Scientist: The target is an RNA polymerase sigma-70 factor of the ECF subfamily, from Pedobacter.

Target sequence: MSPYNQESETQLLVLVREGDHAAFNEVYNRLYRALFGYAYHMIDDKFVCDDMVQDVFSWFWEHRAYHQINNLKSYLLAAIKYQAAKYIRRGMIRENHVLASLNTTSFTINDESLEFKELQAVINSSIHQLPEKCKEIFRMSREEQLSNREIAAKLGISEGTVAVQIKRALGKLRENLGNMHFWMYFFL

Starting binder: MRMSLREALEEIDDAGEEAFDRFLDKVNEEDDFTPDDEFEFDSALDEAFDEAEEKVKRRFRRR

The predicted pose of the binder on its target:
Amino acid sequence: MSPYNQESETQLLVLVREGDHAAFNEVYNRLYRALFGYAYHMIDDKFVCDDMVQDVFSWFWEHRAYHQINNLKSYLLAAIKYQAAKYIRRGMIRENHVLASLNTTSFTINDESLEFKELQAVINSSIHQLPEKCKEIFRMSREEQLSNREIAAKLGISEGTVAVQIKRALGKLRENLGNMHFWMYFFL
Amino acid sequence: MRMSLREALEEIDDAGEEAFDRFLDKVNEEDDFTPDDEFEFDSALDEAFDEAEEKVKRRFRRR
């Protein structure tokens, strides 16, 4: 039961700034689905999206005394966009780092590298699961560092097709690496 | 010499903050978040992240 289900967004914001948890819960209840849907459109992973929305609300709570917010929904959607962009780019950096290490002819193998080998195995398996065209495009992008335009020209396909295939490859990696986030966090 | 994974992720973590802050200020000046505003924000974030990524790439290629 929400004591604030009749209050306006402006009234809720005043209460939230004062530390009112019930007002915060009402804001959460009103906006959760919209924020989740927006995140999900950008990141096709329900668990990542749920975590992201919760992180944005935690950030909002921690910074509740800052700036006067005139449009709370737009403010939180902007925060979701920023966090999603950052998440995607962090994922790309991790993938490039691991792919670069896969090109070495030898590895130092010890206890610390055991979890790293498990991560590499997941990445290798995920790449092998990709359709052949998708795999080829992904390698051209990551290993040969070709732009989408260069890849499109080389393969005789549209830049749009290249972008779609890269998104597919990254989506597969994100699905498989979700179970391995714990190990990546340890190696950071 | 070469940038570690941690340092590369820090470049991404630091990127885009100015674009985000500018966009939040714009959102507070307007009633709604328009499709044009979203496109402009996406472009600014992409530019900021691309610059950070190029910085990372240059440090890998310097040898």

The structures here, and every verdict on binding, come from computation; no experiment stands behind any of them.

The first step is F33P, in the binder's loop between helices 2 and 3. How does it fare?

Colleague: It ranks better than the starting design, so P33 is carried forward. F33 packs against the target's S74, while P33 only grazes it. Elsewhere the binder's E38 loses a hydrogen bond to the target's Y38, and F41 no longer packs on the target's A78. On paper that is a loss of contact, so the contacts don't explain the gain.

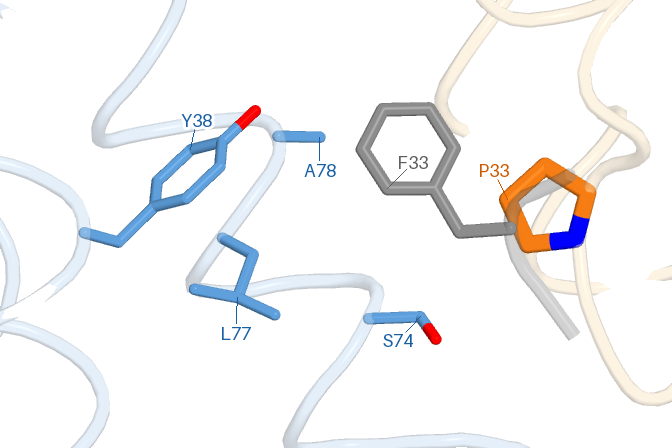
Close-up of F33P, with the old side chain in gray, the new one in orange and the target's Y38, S74, L77 and A78 in blue. Each close-up shows one of several predicted models, with close polar atoms joined by dashes; the description keeps to bonds found in a majority of the models.

Scientist: Next is D46E, on helix 3 of the binder. What does the longer acid do?

Colleague: Predicted affinity is essentially unchanged, and the working design keeps D46. Either acid forms a salt bridge with the target's R89, although the modelled pose shifts. The likely reason for the tie is that both side chains carry the same negative charge.

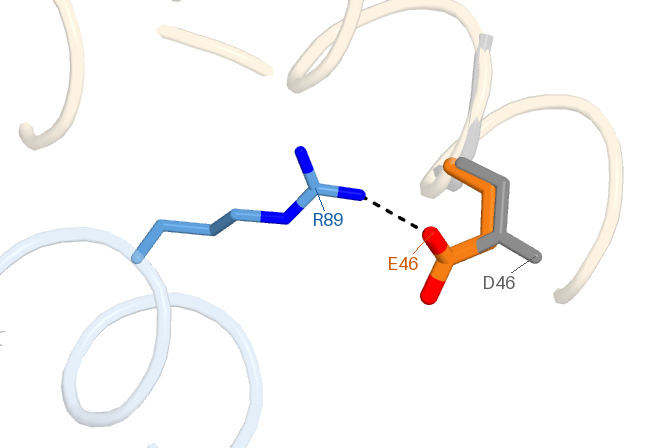
Close-up of D46E, with the old binder laid onto the new pose and the target's R89 drawn.

Scientist: Now four changes at once: A15S/L24M/E38L/D42I. A15 sits in the loop between helices 1 and 2, L24 on helix 2, and E38 and D42 on helix 3.

Colleague: This version is far less likely to bind, by the model, and none of the four is kept. In the working design, A15 makes a hydrogen bond to the target's Y82 through its backbone, L24 packs on the target's W59 and Y75, and D42 packs on and pairs with the target's K81, which E38 just reaches. The variant gives no pose firm enough to read new contacts from. One plausible factor is that E38L and D42I remove two negative charges near a lysine, but the four changes can't be separated.

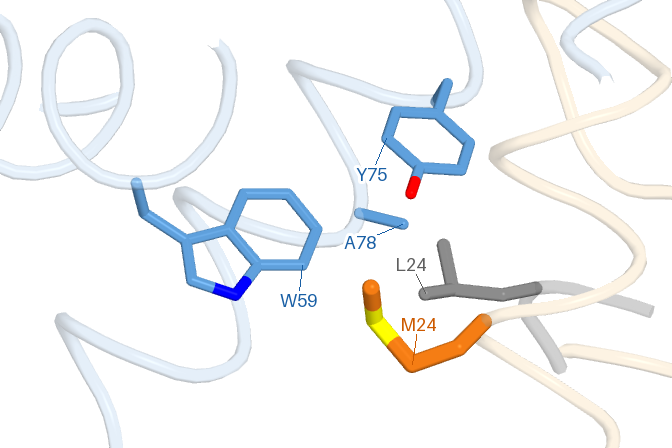
Close-up of L24M, with the variant laid onto the earlier design's pose and the target's W59, Y75 and A78 drawn.

Scientist: Another set of four: S4T/F20L/E29G/F60L. These are spread from the start of the chain, through helix 2 and the loop after it, to the far end of helix 3.

Colleague: Together they rank better, and all four join the working design. L20 still packs on the target's A78 and Y82 but gives up the W59 and A79 that F20 also covered. L60 now packs on the target's H97, which F60 merely brushed. T4 lightly touches H97 too, and G29 grazes the target's N70. The binder's N28 gains packing on the target's Y75, and F41 regains A78. Against that, the backbone hydrogen bonds from E17 to the target's Y82 and from D31 to its N71 disappear. With gains and losses mixed, no single change can claim the credit.

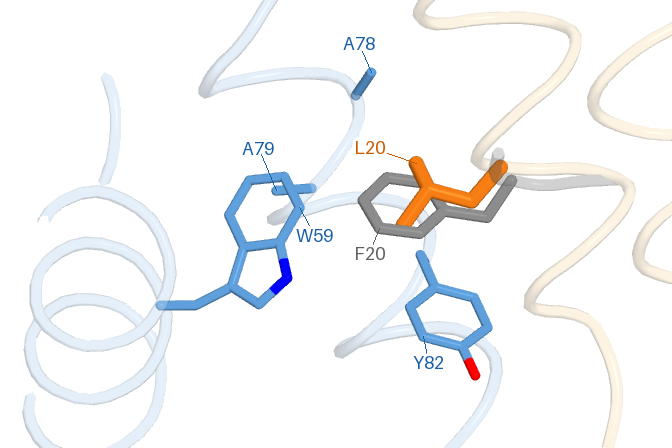
Close-up of F20L, with the old binder laid onto the new pose and the target's W59, A78, A79 and Y82 drawn.

Scientist: R63Q changes the binder's last residue. Does losing that positive charge matter?

Colleague: Hardly: the two versions rank about level, and R63 stays. The arginine only skims the target's T104, and the glutamine has no steady contact at all. With so little contact to begin with, there is probably little to lose.

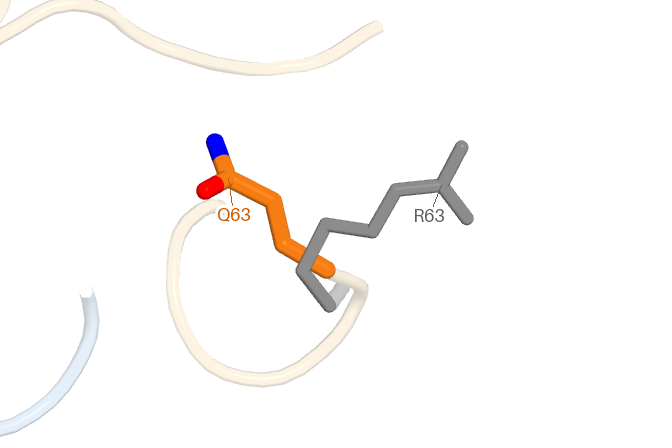
Close-up of R63Q, where no target residue is close enough to be drawn.

Scientist: Then a pair of aromatic positions, F23L/F41Y, the first on helix 2 and the second on helix 3.

Colleague: Predicted affinity is much lower, so both phenylalanines stay. F23 packs on the target's A78, and F41 on its A78 and K81. The variant has no dependable pose, so there is nothing to compare directly. F23L trims a large side chain and F41Y adds a polar hydroxyl to a greasy one; either could hurt, and the pair doesn't tell us which does.

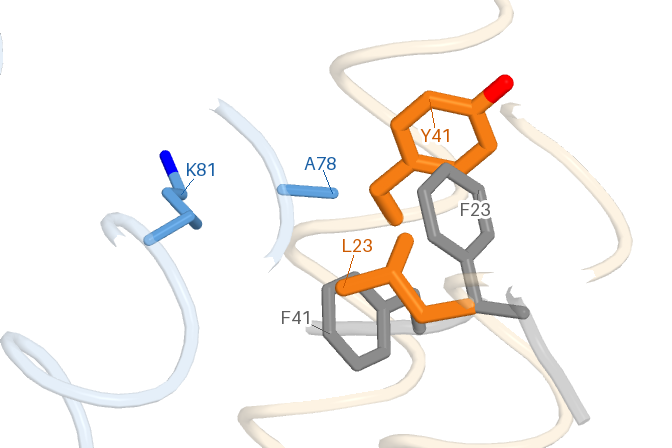
Close-up of F41Y and F23L, with the target's A78 and K81 drawn.

Scientist: On helix 1 of the binder, L5F/R6E swaps in an aromatic and reverses a charge. What happens?

Colleague: The pair ranks better, and F5 and E6 both go into the working design. L5 packs on the target's R94 and H97; F5 keeps those and adds I93. R6 has no steady partner, whereas E6 forms a salt bridge with R94. A negative side chain suits an arginine, which probably helps, though the two changes arrive together. Nearby, L9 gains a backbone hydrogen bond to the target's R90, and I12 trades packing on R89 for packing on K86. One less welcome result is that the binder's E53 now lies near the target's E175, which has the same charge.

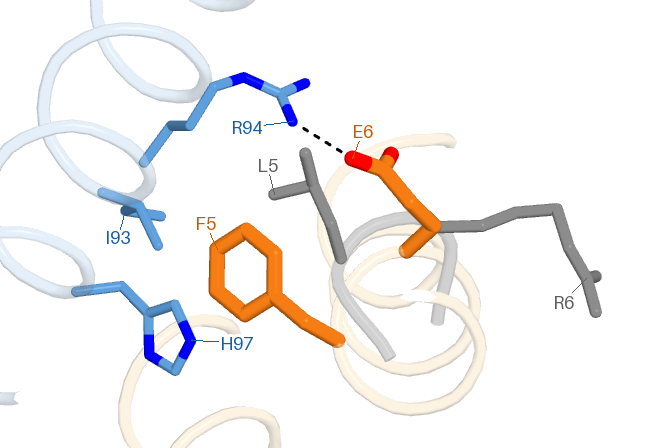
Close-up of L5F and R6E, with the target's I93, R94 and H97 drawn.

Scientist: E30Q removes a negative charge from the loop after helix 2. What does the model make of it?

Colleague: It ranks far worse, and E30 stays. Neither E30 nor Q30 has a steady contact with the target, and the neighbouring D31 even regains its backbone hydrogen bond to the target's N71. The contacts leave this drop unexplained.

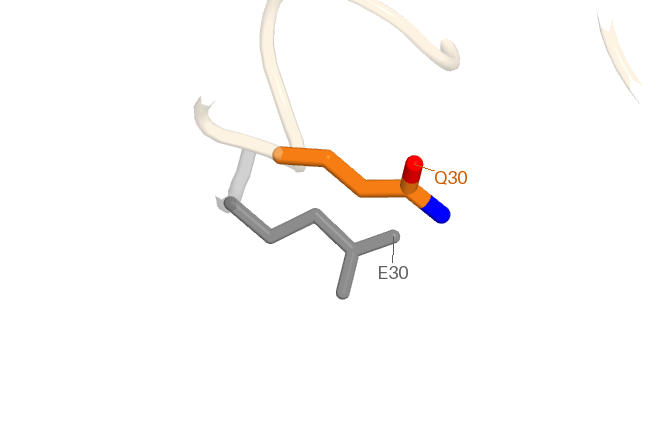
Close-up of E30Q, where no target residue is close enough to be drawn.

Scientist: P35S/F39S puts two small polar residues near the start of helix 3.

Colleague: That makes the design far less likely to bind, by the model, and neither serine is kept. F39 packs on the target's K133, I137, I157, T161 and Q165, while P35 lightly touches G156 and I157. Both serines lose steady contact with the target. Helix 1 suffers as well: the E6 salt bridge with R94, the L9 backbone hydrogen bond to R90 and the I12 packing on K86 all go. Serine is too small and polar to replace a phenylalanine with that many neighbours, so F39S is a reasonable suspect, but P35S comes with it.

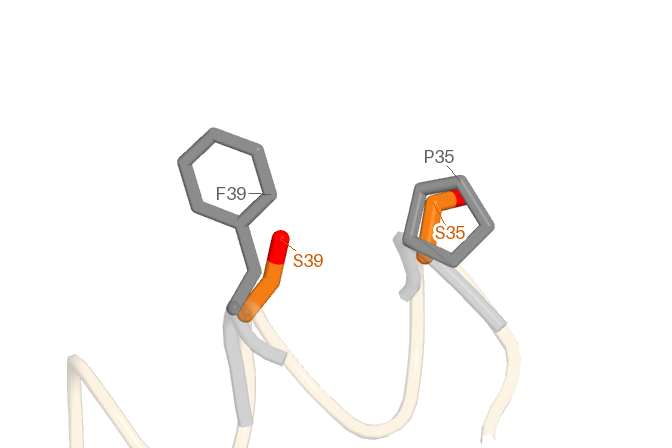
Close-up of F39S and P35S, with the old binder laid onto the new pose and no target residue close enough to be drawn.

Scientist: The next step is I12L/V27I/D32Q/F49W, with one change on each helix and one in the loop between helices 2 and 3.

Colleague: Predicted affinity falls steeply, and the working design keeps all four original residues. I12 packs on the target's K86, R90 and I93; V27 on its S74 and Y75; F49 on its A85, K86 and R89. D32 only brushes N71. No reliable pose comes back for the variant. Most of these swaps keep the side chain greasy, so greasiness alone may not be enough here; size and shape may count too. Which swap does the damage is unknown.

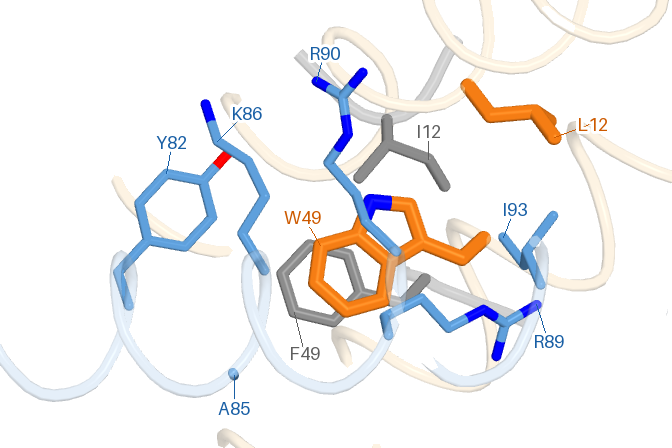
Close-up of F49W and I12L, with the target's Y82, A85, K86, R89, R90 and I93 drawn.

Scientist: Back to position 20 on helix 2, now a leucine. How does L20S do, on its own?

Colleague: Far worse in the ranking, so L20 stays. The leucine packs on the target's A78 and Y82, and the serine variant has no trustworthy pose. As a single change, this one is easier to read: a small polar side chain probably can't replace the greasy contact made there.

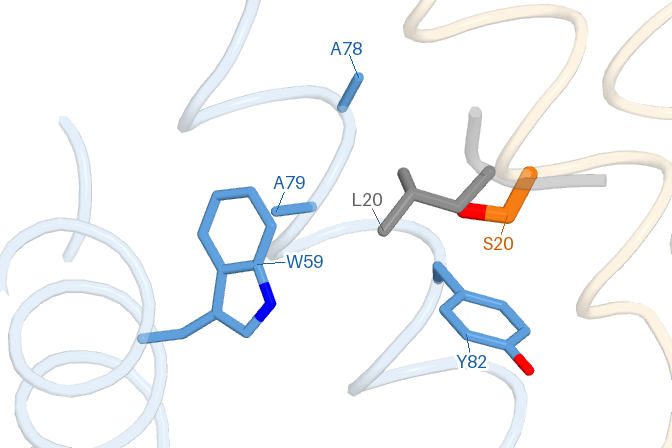
Close-up of L20S, with the target's W59, A78, A79 and Y82 drawn.

Scientist: And L20I, which keeps the position greasy?

Colleague: It too is much less likely to bind, by the model, and L20 remains. The packing on A78 and Y82 is again at stake, and again no firm pose emerges. Leucine and isoleucine have the same number of atoms and differ in where they branch, so the position seems sensitive to shape as well as greasiness.

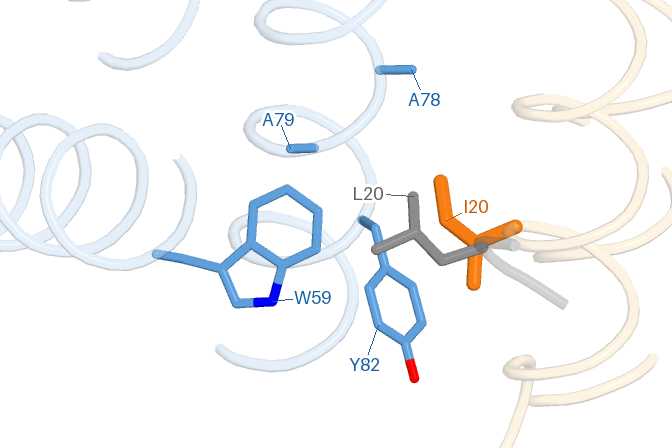
Close-up of L20I, with the target's W59, A78, A79 and Y82 drawn.

Scientist: A15G/N28Q/F39Y/V56Y combines a loop residue, one on helix 2 and two on helix 3.

Colleague: The set ranks far worse, and none of it is carried forward. N28 has the most specific role: its side chain hydrogen-bonds to the backbone of the target's Q68 and N70, its own backbone bonds to N70, and it packs on Y75. F39 fills its greasy site, A15 holds Y82 through its backbone, and V56 just touches I93. The variant's pose is too uncertain to show what becomes of these. Glutamine has the same end group as asparagine on a longer side chain, which may misplace it, but three other changes share the blame.

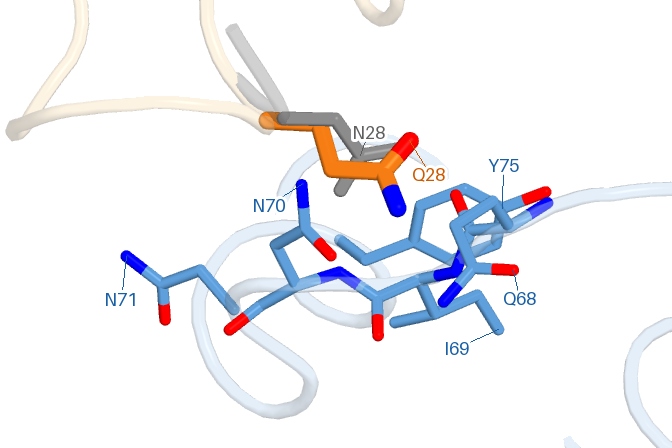
Close-up of N28Q, with the variant laid onto the earlier design's pose and the target's Q68, I69, N70, N71 and Y75 drawn.

Scientist: F5M/L45I tests one greasy residue on helix 1 and one on helix 3.

Colleague: Predicted affinity is far lower, and F5 and L45 stay. M5 still packs on the target's R94 and H97 but loses I93, while I45 packs on Y82 just as L45 does. The E6 salt bridge with R94 and the L9 backbone hydrogen bond to R90 vanish, and I12 moves from K86 to R89. The loss of the aromatic ring at position 5 may contribute, though L45I isn't cleared by keeping its one contact.

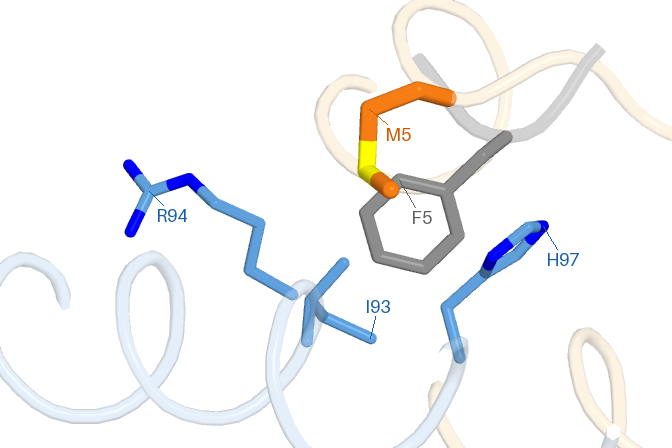
Close-up of F5M, with the old binder laid onto the new pose and the target's I93, R94 and H97 drawn.

Scientist: D31N sits right beside E30 in the loop, and it also removes a negative charge. Does it behave like E30Q?

Colleague: No, it ranks better, and N31 enters the working design. Neither D31 nor N31 has a steady contact with the target. Farther off, F39 stops packing on Q165, K57 loses its salt bridge with the target's E175, and E53 is no longer close to that same glutamate. Those shifts don't account for the gain. Since E30Q fares so differently, removing charge from this loop is not a general recipe.

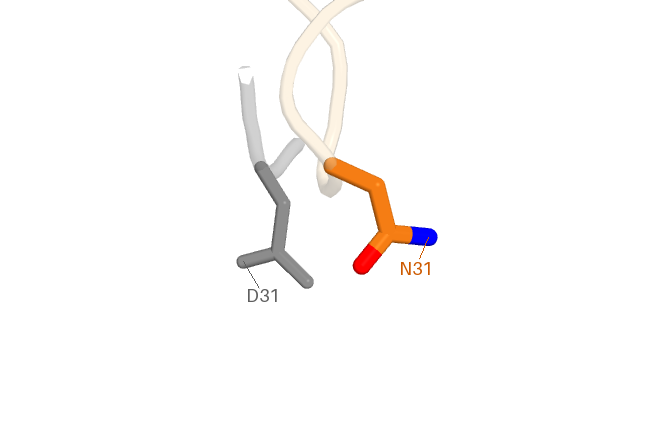
Close-up of D31N, where no target residue is close enough to be drawn.

Scientist: P35A/D46E brings back the longer acid at 46, this time with a change at 35.

Colleague: Together they rank far worse, so P35 and D46 both stay. A35 loses the light touch on G156 and I157. E46 keeps the salt bridge with R89 but not the packing on the target's P131. D13 gains packing on K86 and F41 on A78, while the E6 salt bridge with R94 and the I12 packing on K86 are lost. D46E alone made little difference in an earlier version, which points towards P35A without proving it, because the surrounding design has changed since.

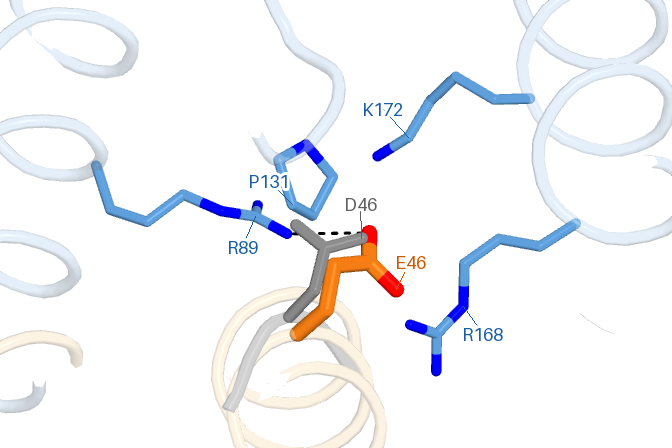
Close-up of D46E, with the target's R89, P131, R168 and K172 drawn.

Scientist: F5Y/L9W/E38L/F49L changes two residues on helix 1 and two on helix 3.

Colleague: By the model, this one is far less likely to bind, and all four originals stay. F5 packs on I93, R94 and H97; L9 on I93; F49 on A85, K86 and R89; E38 only brushes K81. No settled pose replaces that arrangement. The set alters greasy side chains in both size and polarity and drops an acid near a lysine, so several causes are possible and none is isolated.

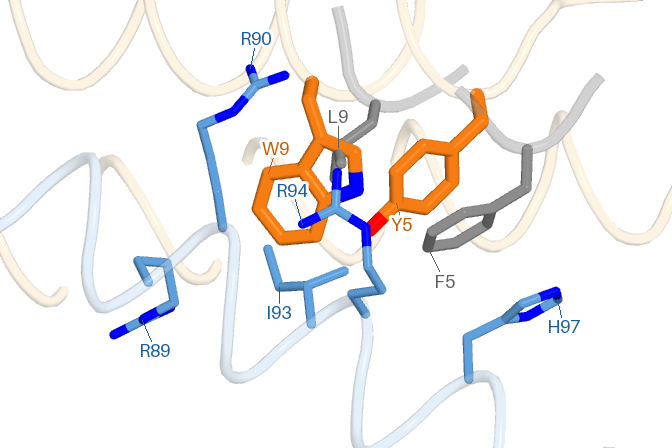
Close-up of L9W and F5Y, with the variant laid onto the earlier design's pose and the target's R89, R90, I93, R94 and H97 drawn.

Scientist: N28A tests the helix 2 asparagine by itself. What does it show?

Colleague: It ranks far worse, and N28 stays. A28 keeps the backbone hydrogen bond to N70 but loses the side-chain bonds to the backbone of Q68 and N70. Some contacts appear elsewhere: D32 bonds to N71, F41 packs on A78 and F49 on Y82. They don't make up the difference. Alanine has no polar group to offer, which is probably why the swap costs so much.

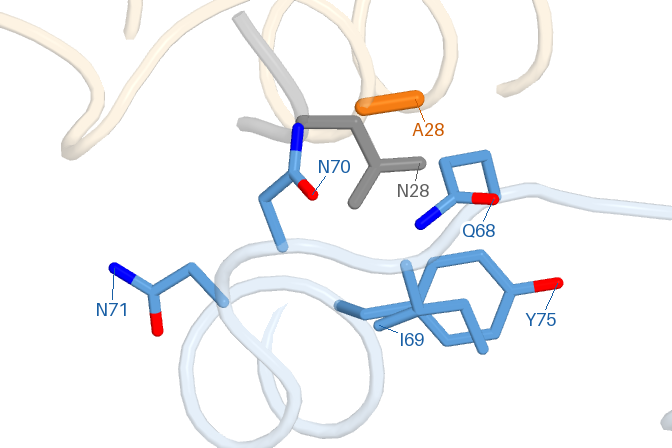
Close-up of N28A, with the target's Q68, I69, N70, N71 and Y75 drawn.

Scientist: So which design comes out on top?

Colleague: The one carrying S4T, L5F, R6E, F20L, E29G, D31N, F33P and F60L. It ranks far better than the starting design, and its modelled interface is a confident one.

Final binder: MRMTFEEALEEIDDAGEEALDRFLDKVNGENDPTPDDEFEFDSALDEAFDEAEEKVKRRLRRR

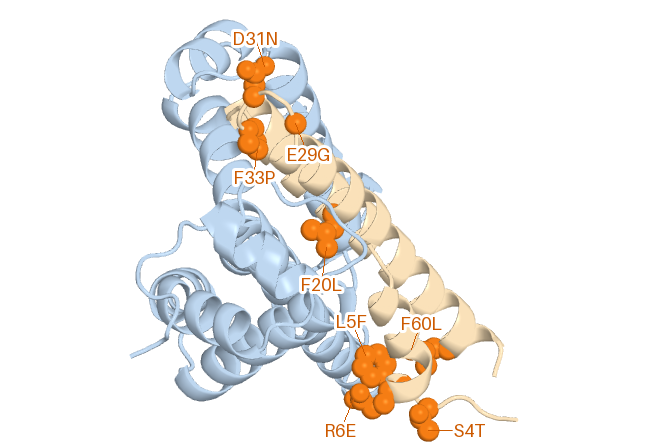
The whole final complex, with the target in pale blue, the binder in pale orange and the side chains that differ from the start as orange spheres.

Scientist: What does this target want from a binder, then?

Colleague: The predictions favor a greasy core ringed by acids. The clearest evidence is at position 20, against the target's A78 and Y82: leucine serves well, phenylalanine was workable earlier, and serine and isoleucine, each tried alone, both rank far worse. Position 28 is just as clear on one point: asparagine's side chain reaches the backbone of Q68 and N70, and alanine can't stand in for it. Glutamine also fails there, but only in a group.

Scientist: And the other greasy positions?

Colleague: Keep F5 over I93, R94 and H97, F23 and F41 by A78 and K81, F39 in its site around I137 and I157, and F49 over A85, K86 and R89. I12 and L9 support the same face. Every replacement tried for these in the working design ranks far worse, but always alongside other changes, so the advice is cautious.

Scientist: Where do the charges belong?

Colleague: Facing the target's basic residues: E6 by R94, D13 by R90, D42 by K81, and D46, D50 and E53 by R89. At 46, either acid seems acceptable on its own. Most of the others haven't been tested singly, so their value is inferred from the contacts. Avoid putting positive charge against this basic surface, or acids close to E175.

Scientist: And the loop after helix 2?

Colleague: Treat it with care. P33 and N31 are favored and E30 is best left alone, yet the contacts explain none of the three. P35 also looks worth keeping, though it was only ever changed with a partner. What the predictions warn against most is small polar residues in the greasy core, and large sets of changes there, which can lose the pose without showing why.